# Editing a minibinder against a bacterial acyl-CoA dehydrogenase/oxidase domain protein

The starting design was a 63-residue minibinder that laid two helices across a bacterial acyl-CoA dehydrogenase/oxidase C-terminal domain-containing protein. All structures and binding effects described here were computed, not measured.

Target sequence: MVDGRNAANLVLKQVRVPEEAMLGREGSGFKPLDAALDIARIGVASEMLGSLQEVFQRIVGYLKQREQFGVQIGAFQALQHRAAEMYSEIELCKSAVLGALQCLDDPSATAKHRANMASLAKAKLSEVFERVSNEGIQMHGGIGMTDEFDIGFFLKRARVAQQFLGDASFHRDRYATLNDF

Starting design: QSEDEEIRKMFYKFKERHKEDLEFYAKFYGLSYDEDDENSVLGRTYRLVKRAYKKVKKLFKEN

In silico complex, binder last:
Amino acid sequence: MVDGRNAANLVLKQVRVPEEAMLGREGSGFKPLDAALDIARIGVASEMLGSLQEVFQRIVGYLKQREQFGVQIGAFQALQHRAAEMYSEIELCKSAVLGALQCLDDPSATAKHRANMASLAKAKLSEVFERVSNEGIQMHGGIGMTDEFDIGFFLKRARVAQQFLGDASFHRDRYATLNDF
Amino acid sequence: QSEDEEIRKMFYKFKERHKEDLEFYAKFYGLSYDEDDENSVLGRTYRLVKRAYKKVKKLFKEN
Repeated sequence: MVDGRNAANLVLKQVRVPEEAMLGREGSGFKPLDAALDIARIGVASEMLGSLQEVFQRIVGYLKQREQFGVQIGAFQALQHRAAEMYSEIELCKSAVLGALQCLDDPSATAKHRANMASLAKAKLSEVFERVSNEGIQMHGGIGMTDEFDIGFFLKRARVAQQFLGDASFHRDRYATLNDF
Repeated sequence: QSEDEEIRKMFYKFKERHKEDLEFYAKFYGLSYDEDDENSVLGRTYRLVKRAYKKVKKLFKEN
């Protein structure tokens, strides 16, 4: 099992982090580390978005293959509606990640604005990536766990990514607090 | 007509599932939360859902 601290250190080395932010975080010194963590949170959300789009492409491919092998027209329409719902959620995730990335490139953005966007993106991506991965498994049924369909690996990845740098519940509480909710 | 009703049903399901995040978006960006306002969070969400529905239908027709 990979050490969680080693994974966190690898992510932080891919983003710019002030050296003083690597020290303890009691009192006034923790704000630089929190800002660096928010950059990393947006990076993780971006990585989840890529995986989410890949899972969705595999789901669509499977549904097309299933149509060609004799599914009732009404059942296939229901599957199309479920796919459209997933597509809508993925587009919301895409907007959240793009907004967060734009925030990182905006020199006038405040730390509070970045914290809001980071938490929003991380929470939404964590929720949707897990939901779409679960939906993919359900659509494949028990046979969907065969060697040709790696849907189960995406669910495992979704659960790991959700826990990393704060889960969806942590981030929902965080942005609610930031906005006096 | 029938398509419009399916899109509307999908929109309300999406709205309910993502209510907290949509309300936050409205507050954060200073947008209204009014279904009858095209430029509100909900108006923009409806168009997103409509695009998704049509895109997915097209994806399955192109094969």

On the binder's first helix, Lys13 and Arg17 paired with target Glu85 and Glu89, while Asp21 paired with target Lys124 and Arg172. The second helix crossed target Tyr87 and Ser88, ending with binder Phe60 against a largely nonpolar patch. Each new design was made from, and compared with, the best so far, called the reference.

## Design 1: F28H/Y29V/V56W

Let's talk about F28H/Y29V/V56W. Binder Phe28 had rested against target His113, Asn116 and Met117, Tyr29 had grazed target Met117, and Val56 had covered target Ala83, Ala84 and Tyr87. The edits were predicted to hurt binding.

Trp56 reached further, to target Phe56 and Val60, and His28 hydrogen-bonded to target Asn116 and Asn179, but Val29 made no lasting contact. Losing the packing around target Met117 may have outweighed the gains.

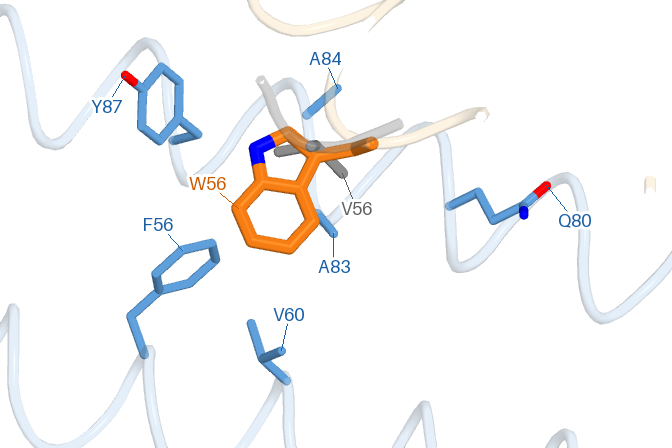
V56W near target Phe56, Val60 and Tyr87, with the old side chain gray, the new one orange and target residues blue. Throughout, dashed lines are the polar contacts of just the one model drawn; the discussion ignores those that don't recur across predictions.

## Design 2: R17W/F60E

Binder Arg17 had formed a salt bridge with target Glu89, and Phe60 had nestled among target Val60, Leu63, Lys64, Phe76 and Gln80. R17W/F60E likely disfavored complex formation severely.

The binder could no longer be placed reliably. Removing a charge pair and putting a carboxylate into a greasy patch were both plausible causes.

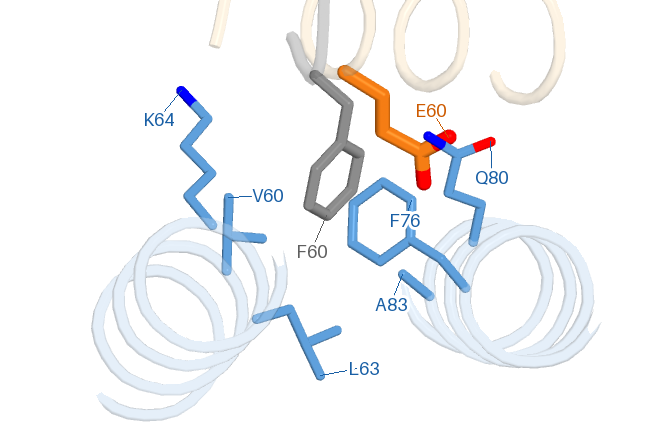
F60E, overlaid on the reference pose, among target Val60, Leu63, Lys64 and Phe76.

## Design 3: Y25L/L48M

Binder Tyr25 had touched target Leu92 and Leu120, while Leu48, on the second helix, had met target Ser88 and Glu91. Probably, Y25L/L48M left the binder holding the target more tightly, and this design became the reference.

Leu25 retained only target Leu120, and Met48 kept both of its predecessor's partners. The contacts did not explain the improvement.

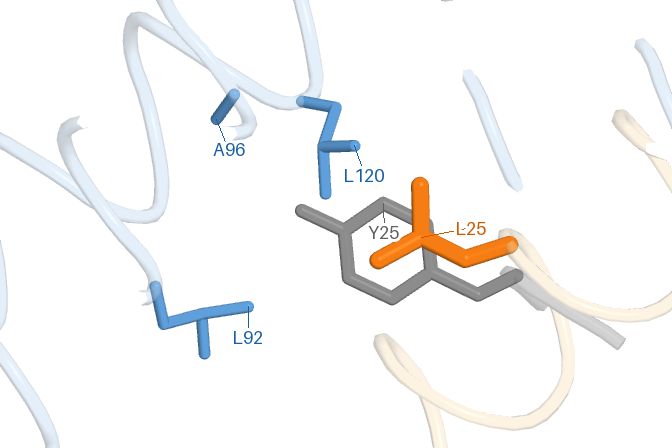
Y25L beside target Leu92, Ala96 and Leu120.

## Design 4: M10L/H18N/L59I

Binder Met10 had lain against target Ala84 and Glu85, His18 had hydrogen-bonded to target Glu89 and Lys124, and Leu59 had made a backbone hydrogen bond with target Lys64. Carrying M10L/H18N/L59I, the binder was predicted to attach more firmly, and all three edits entered the reference.

Leu10 kept the same partners, whereas Ile59 only skimmed the target. Asn18 preserved both hydrogen bonds with less bulk, which perhaps suited this polar spot, although no edit could be credited alone.

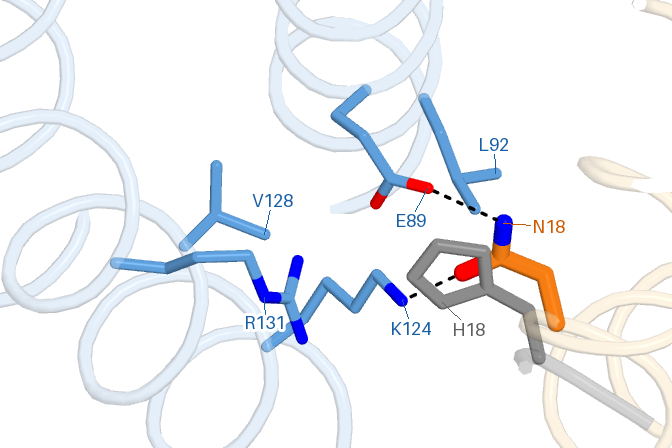
H18N beside target Glu89, Leu92 and Lys124.

## Design 5: R17P/D21N/L22H

Consider R17P/D21N/L22H. Binder Arg17 had paired with target Glu89, Asp21 had paired with target Lys124 and Arg172, and Leu22 had brushed target Leu92. The edits hurt predicted binding badly.

No dependable binding arrangement emerged. Both residues that formed those salt bridges had lost their charge, and proline, which lacks a backbone amide hydrogen, may also have disrupted the first helix.

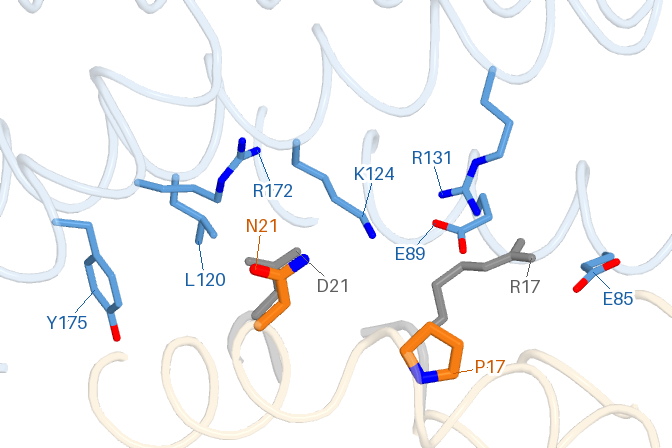
R17P/D21N with target Glu89, Lys124, Arg172 and Tyr175.

## Design 6: R17Y/D21Q/K57Y

Binder Arg17 and Asp21 had supplied the central salt bridges, and Lys57 had hydrogen-bonded to target Gln80. R17Y/D21Q/K57Y likely made complex formation far less favorable.

Tyr17 hydrogen-bonded to target Glu127 and Gln21 to target Tyr175, while Tyr57 hardly reached target Gln80. These neutral contacts apparently could not replace the charge pairs at both positions.

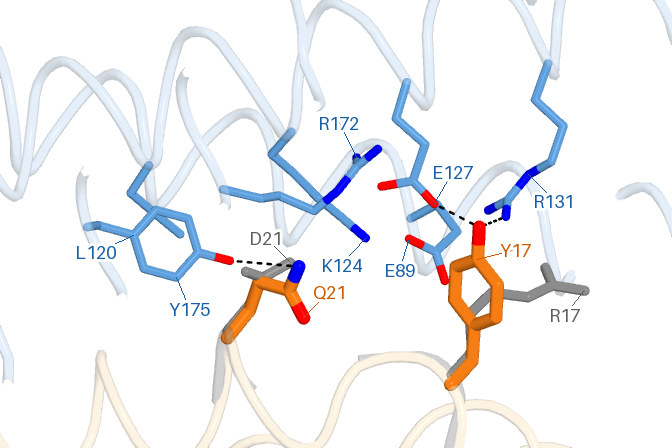
R17Y/D21Q with target Glu89, Lys124, Glu127 and Tyr175.

## Design 7: R17K/M48R/I59L

Binder Arg17 had bridged to target Glu89, Met48 had leaned on target Ser88 and Glu91, and Ile59 had skimmed target Val60 and Lys64. Probably, R17K/M48R/I59L left the binder bound much less tightly.

Lys17 lost the bridge yet stayed near the positive target Arg131, suggesting that charge alone could not stand in for arginine's reach. Arg48 hydrogen-bonded to target Ser95 and Leu59 recovered its backbone bond, but these did not compensate.

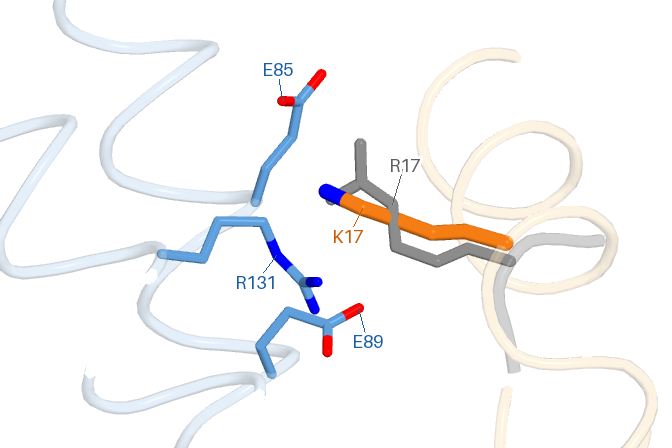
R17K near target Glu85, Glu89 and Arg131.

## Design 8: F14V/N18D/D21Y

Binder Phe14 had covered target Ser88, Glu89 and Leu92, while Asn18 and Asp21 had both engaged target Lys124. Carrying F14V/N18D/D21Y, the binder was expected to attach about as firmly, and the reference stayed.

Val14 made little contact, but Asp18 took over the salt bridge to target Lys124, and Tyr21 settled against target Ala96, Leu120 and Lys124. Binder Arg17 switched from target Glu89 to Glu85. Relocating the negative charge may have offset its removal from position 21.

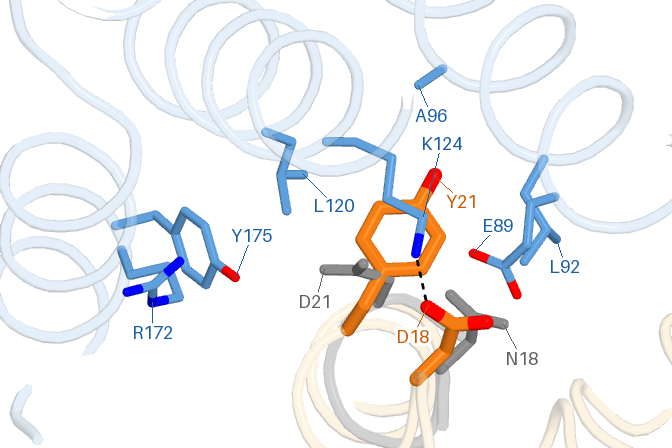
N18D/D21Y with target Glu89, Ala96, Leu120 and Lys124.

## Design 9: E20V/F24H/V49H

Let's turn to E20V/F24H/V49H. Binder Phe24 had pressed against target Asn116, Met117 and Leu120, while Glu20 and Val49 had just reached target Tyr175 and Ser88, respectively. The edits greatly weakened computed binding.

Val20 packed against target Tyr175 and His49 hydrogen-bonded to target Ser88, but His24 lost target Met117. A smaller, more polar ring may have suited that nonpolar surface poorly.

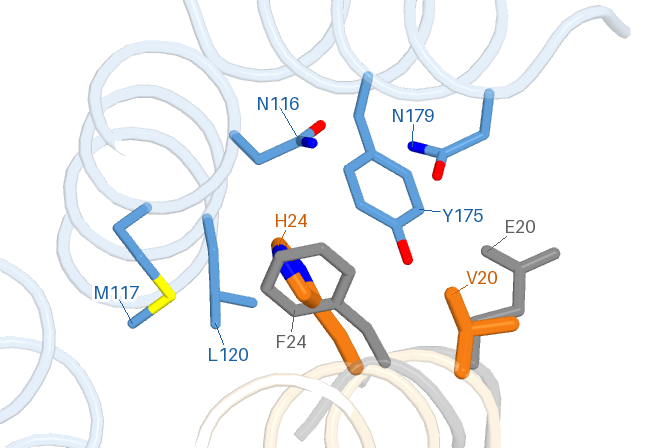
E20V/F24H near target Met117, Leu120 and Tyr175.

## Design 10: R17E/N18H

Binder Arg17 and Asn18 had both engaged target Glu89, through a salt bridge and a hydrogen bond. R17E/N18H likely disfavored complex formation.

His18 maintained the hydrogen bonds to target Glu89 and Lys124. Glu17, however, put a negative charge beside target Glu89, so attraction had presumably become repulsion.

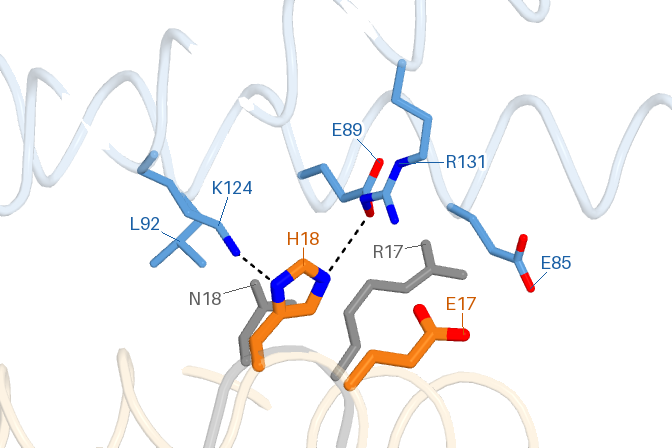
R17E/N18H beside target Glu89, Lys124 and Arg131.

## Design 11: F28V/A52K/I59D

Binder Phe28 had contacted target Cys103 and Met117, Ala52 had sat against target Tyr87 and Ser88, and Ile59 had grazed target Val60 and Lys64. Probably, F28V/A52K/I59D loosened the binder's hold.

Lys52 gained a salt bridge with target Glu91, but Val28 and Asp59 scarcely met the target. The new charge pair seemingly did not repay the lost aromatic packing.

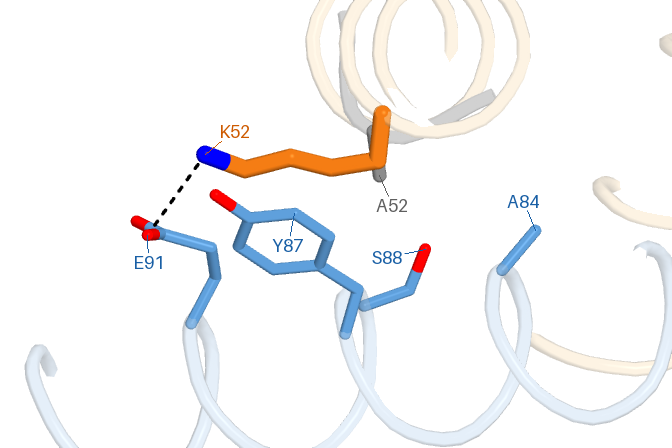
A52K near target Tyr87, Ser88 and Glu91.

## Design 12: R17E/K27L

Binder Arg17 had paired with target Glu89, and Lys27 had lightly touched target Asn179. Carrying R17E/K27L, the binder was predicted to attach far less firmly.

Leu27 remained peripheral. Glu17 again faced target Glu89, and binder Asn18 lost its hydrogen bond to that residue, suggesting that the charge reversal also disturbed neighboring contacts.

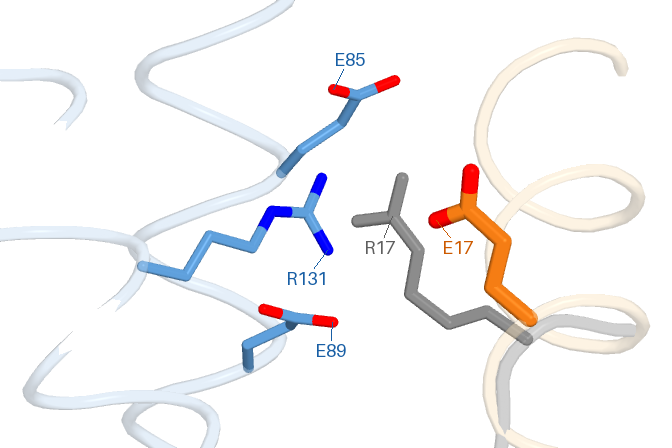
R17E near target Glu85, Glu89 and Arg131.

## Design 13: F14W/L22V/Y53R

Let's look at F14W/L22V/Y53R. Binder Phe14 had spanned target Ser88, Glu89 and Leu92. Leu22 had brushed target Leu92, and Tyr53 had brushed target His81 and Ala84. The edits sharply reduced predicted binding.

Trp14 hydrogen-bonded to the backbone of target Ser88 but left Glu89, and Val22 packed against target Leu92. Arg53 bonded to target Gln80 as binder Lys57 let go of it. Tryptophan's bulk may have been awkward, though the contacts did not explain so large a loss.

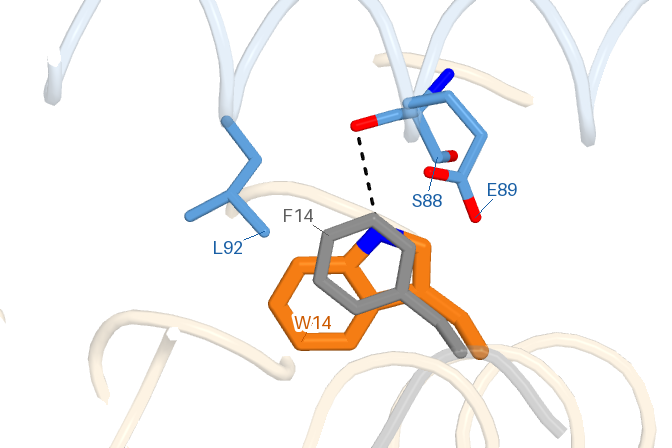
F14W against target Ser88, Glu89 and Leu92.

## Design 14: R17I/Y29F

Binder Arg17 had bridged to target Glu89, while Tyr29 had only skirted target Gly99 and Gln102. R17I/Y29F likely disfavored complex formation strongly.

Phe29 sat much as tyrosine had, and Ile17 hardly reached target Glu89. The missing salt bridge was the more plausible cause.

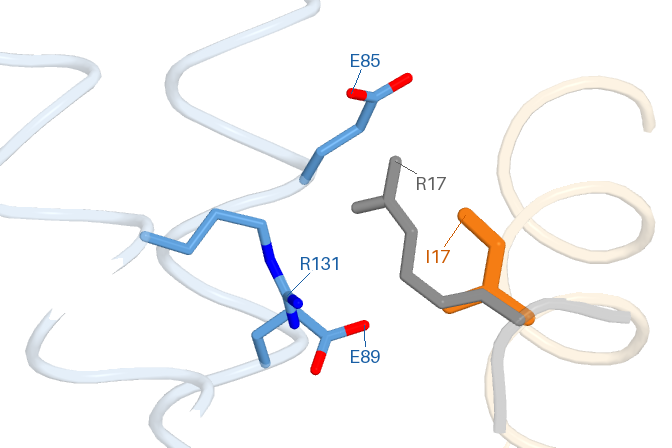
R17I near target Glu85, Glu89 and Arg131.

## Design 15: F14L/M48F

Binder Phe14 had covered target Ser88, Glu89 and Leu92, and Met48 had met target Ser88 and Glu91. Probably, F14L/M48F left the binder holding on far less tightly.

Leu14 gave up target Leu92, while Phe48 picked it up and left target Ser88. A rigid ring may have fitted position 48 less well than flexible methionine, but the edits were not tested separately.

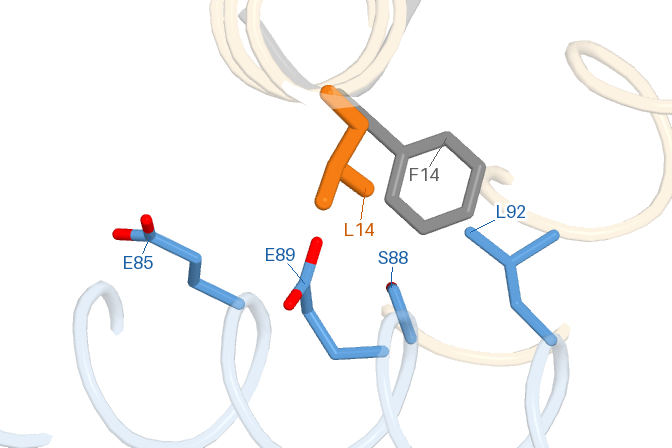
F14L against target Ser88, Glu89 and Leu92.

## Design 16: K13R/L22F/K55R

Binder Lys13 had paired with target Glu85, Leu22 had grazed target Leu92, and Lys55 had lain along target Tyr87. Carrying K13R/L22F/K55R, the binder was expected to attach much less firmly.

Arg13 kept the salt bridge, though not the accompanying packing, Arg55 stayed on target Tyr87, and Phe22 pressed against target Leu92. These modest changes left the large drop unexplained.

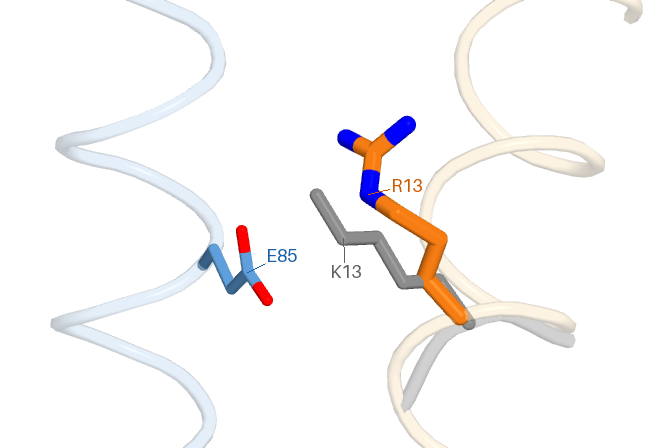
K13R beside target Glu85.

## Design 17: R17E/A52P

Let's talk about R17E/A52P. Binder Arg17 had engaged target Glu89, and Ala52 had rested on target Tyr87 and Ser88. The edits were computed to hurt binding severely.

Glu17 again met a like charge. Pro52 kept alanine's partners, but binder Met48 lost target Ser88 and binder Val56 lost target Tyr87, consistent with a distorted second helix.

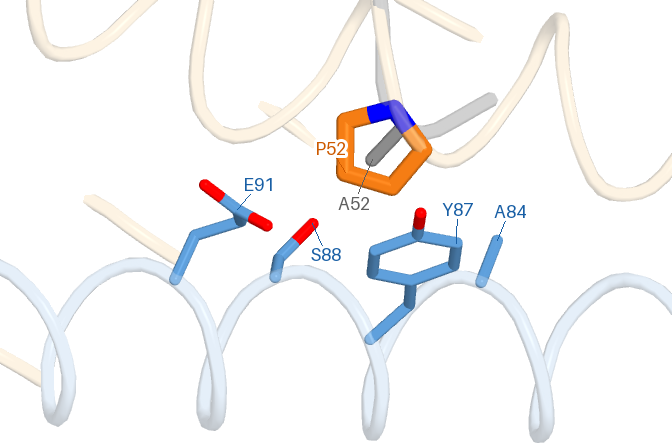
A52P near target Tyr87 and Ser88.

## Design 18: F14I/A52Q/I59M

Binder Phe14 had touched target Ser88, Glu89 and Leu92, Ala52 had met target Tyr87 and Ser88, and Ile59 had skimmed target Val60 and Lys64. F14I/A52Q/I59M likely favored complex formation, and this design became the reference.

Gln52 hydrogen-bonded to target Glu91 and the backbone of target Tyr87. Met59 packed against target Phe56, Val60 and Tyr87 and made a backbone hydrogen bond with target Lys64. Ile14 released target Leu92, which binder Met48 took up, and binder Arg17 now bridged to both target Glu85 and Glu89. The longer side chains on the second helix plausibly reached underused surface, although the gain belonged to the three edits together.

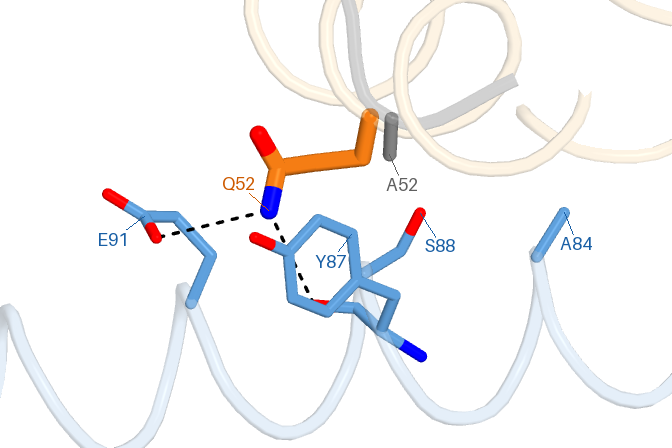
A52Q near target Tyr87, Ser88 and Glu91.

## The combined edits: M10L/F14I/H18N/Y25L/L48M/A52Q/L59M

Design 18 was the best overall, with a confidently modelled interface and far better predicted binding than the starting design.

Final design: QSEDEEIRKLFYKIKERNKEDLEFLAKFYGLSYDEDDENSVLGRTYRMVKRQYKKVKKMFKEN

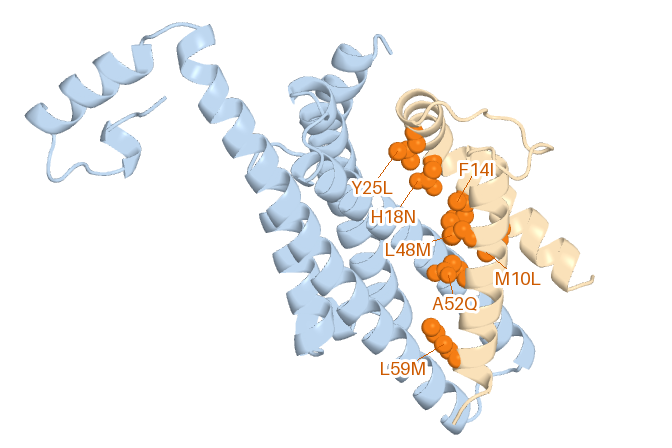
The final complex, with the target pale blue, the binder pale orange and side chains that differ from the start as orange spheres.

## What this target wants from a binder

The predictions favored matched charges along the binder's first helix: Lys13 and Arg17 facing the acidic patch of target Glu85 and Glu89, Asn18 linking target Glu89 and Lys124, and Asp21 facing target Lys124 and Arg172. Every design that replaced Arg17 fared worse, although each carried other edits. Losing Asp21 was tolerated only in the design that put an acid at position 18.

Around that center, the predictions favored nonpolar packing. Binder Phe24, Leu25 and Phe28 covered the surface around target Met117 and Leu120, Ile14 and Met48 flanked target Ser88, and Val56, Met59 and Phe60 covered the region from target Tyr87 to Phe76. Binder Gln52 added hydrogen bonds between these patches.

Designs fared poorly when they put proline in a helix, an acid at binder position 17, larger rings at 14 or 48, or smaller or polar residues in place of binder Phe24, Phe28 or Phe60. Because those edits came in groups, each warning is an inference, but the predictions generally favored adding contacts while preserving the central charge pairs and these three phenylalanines.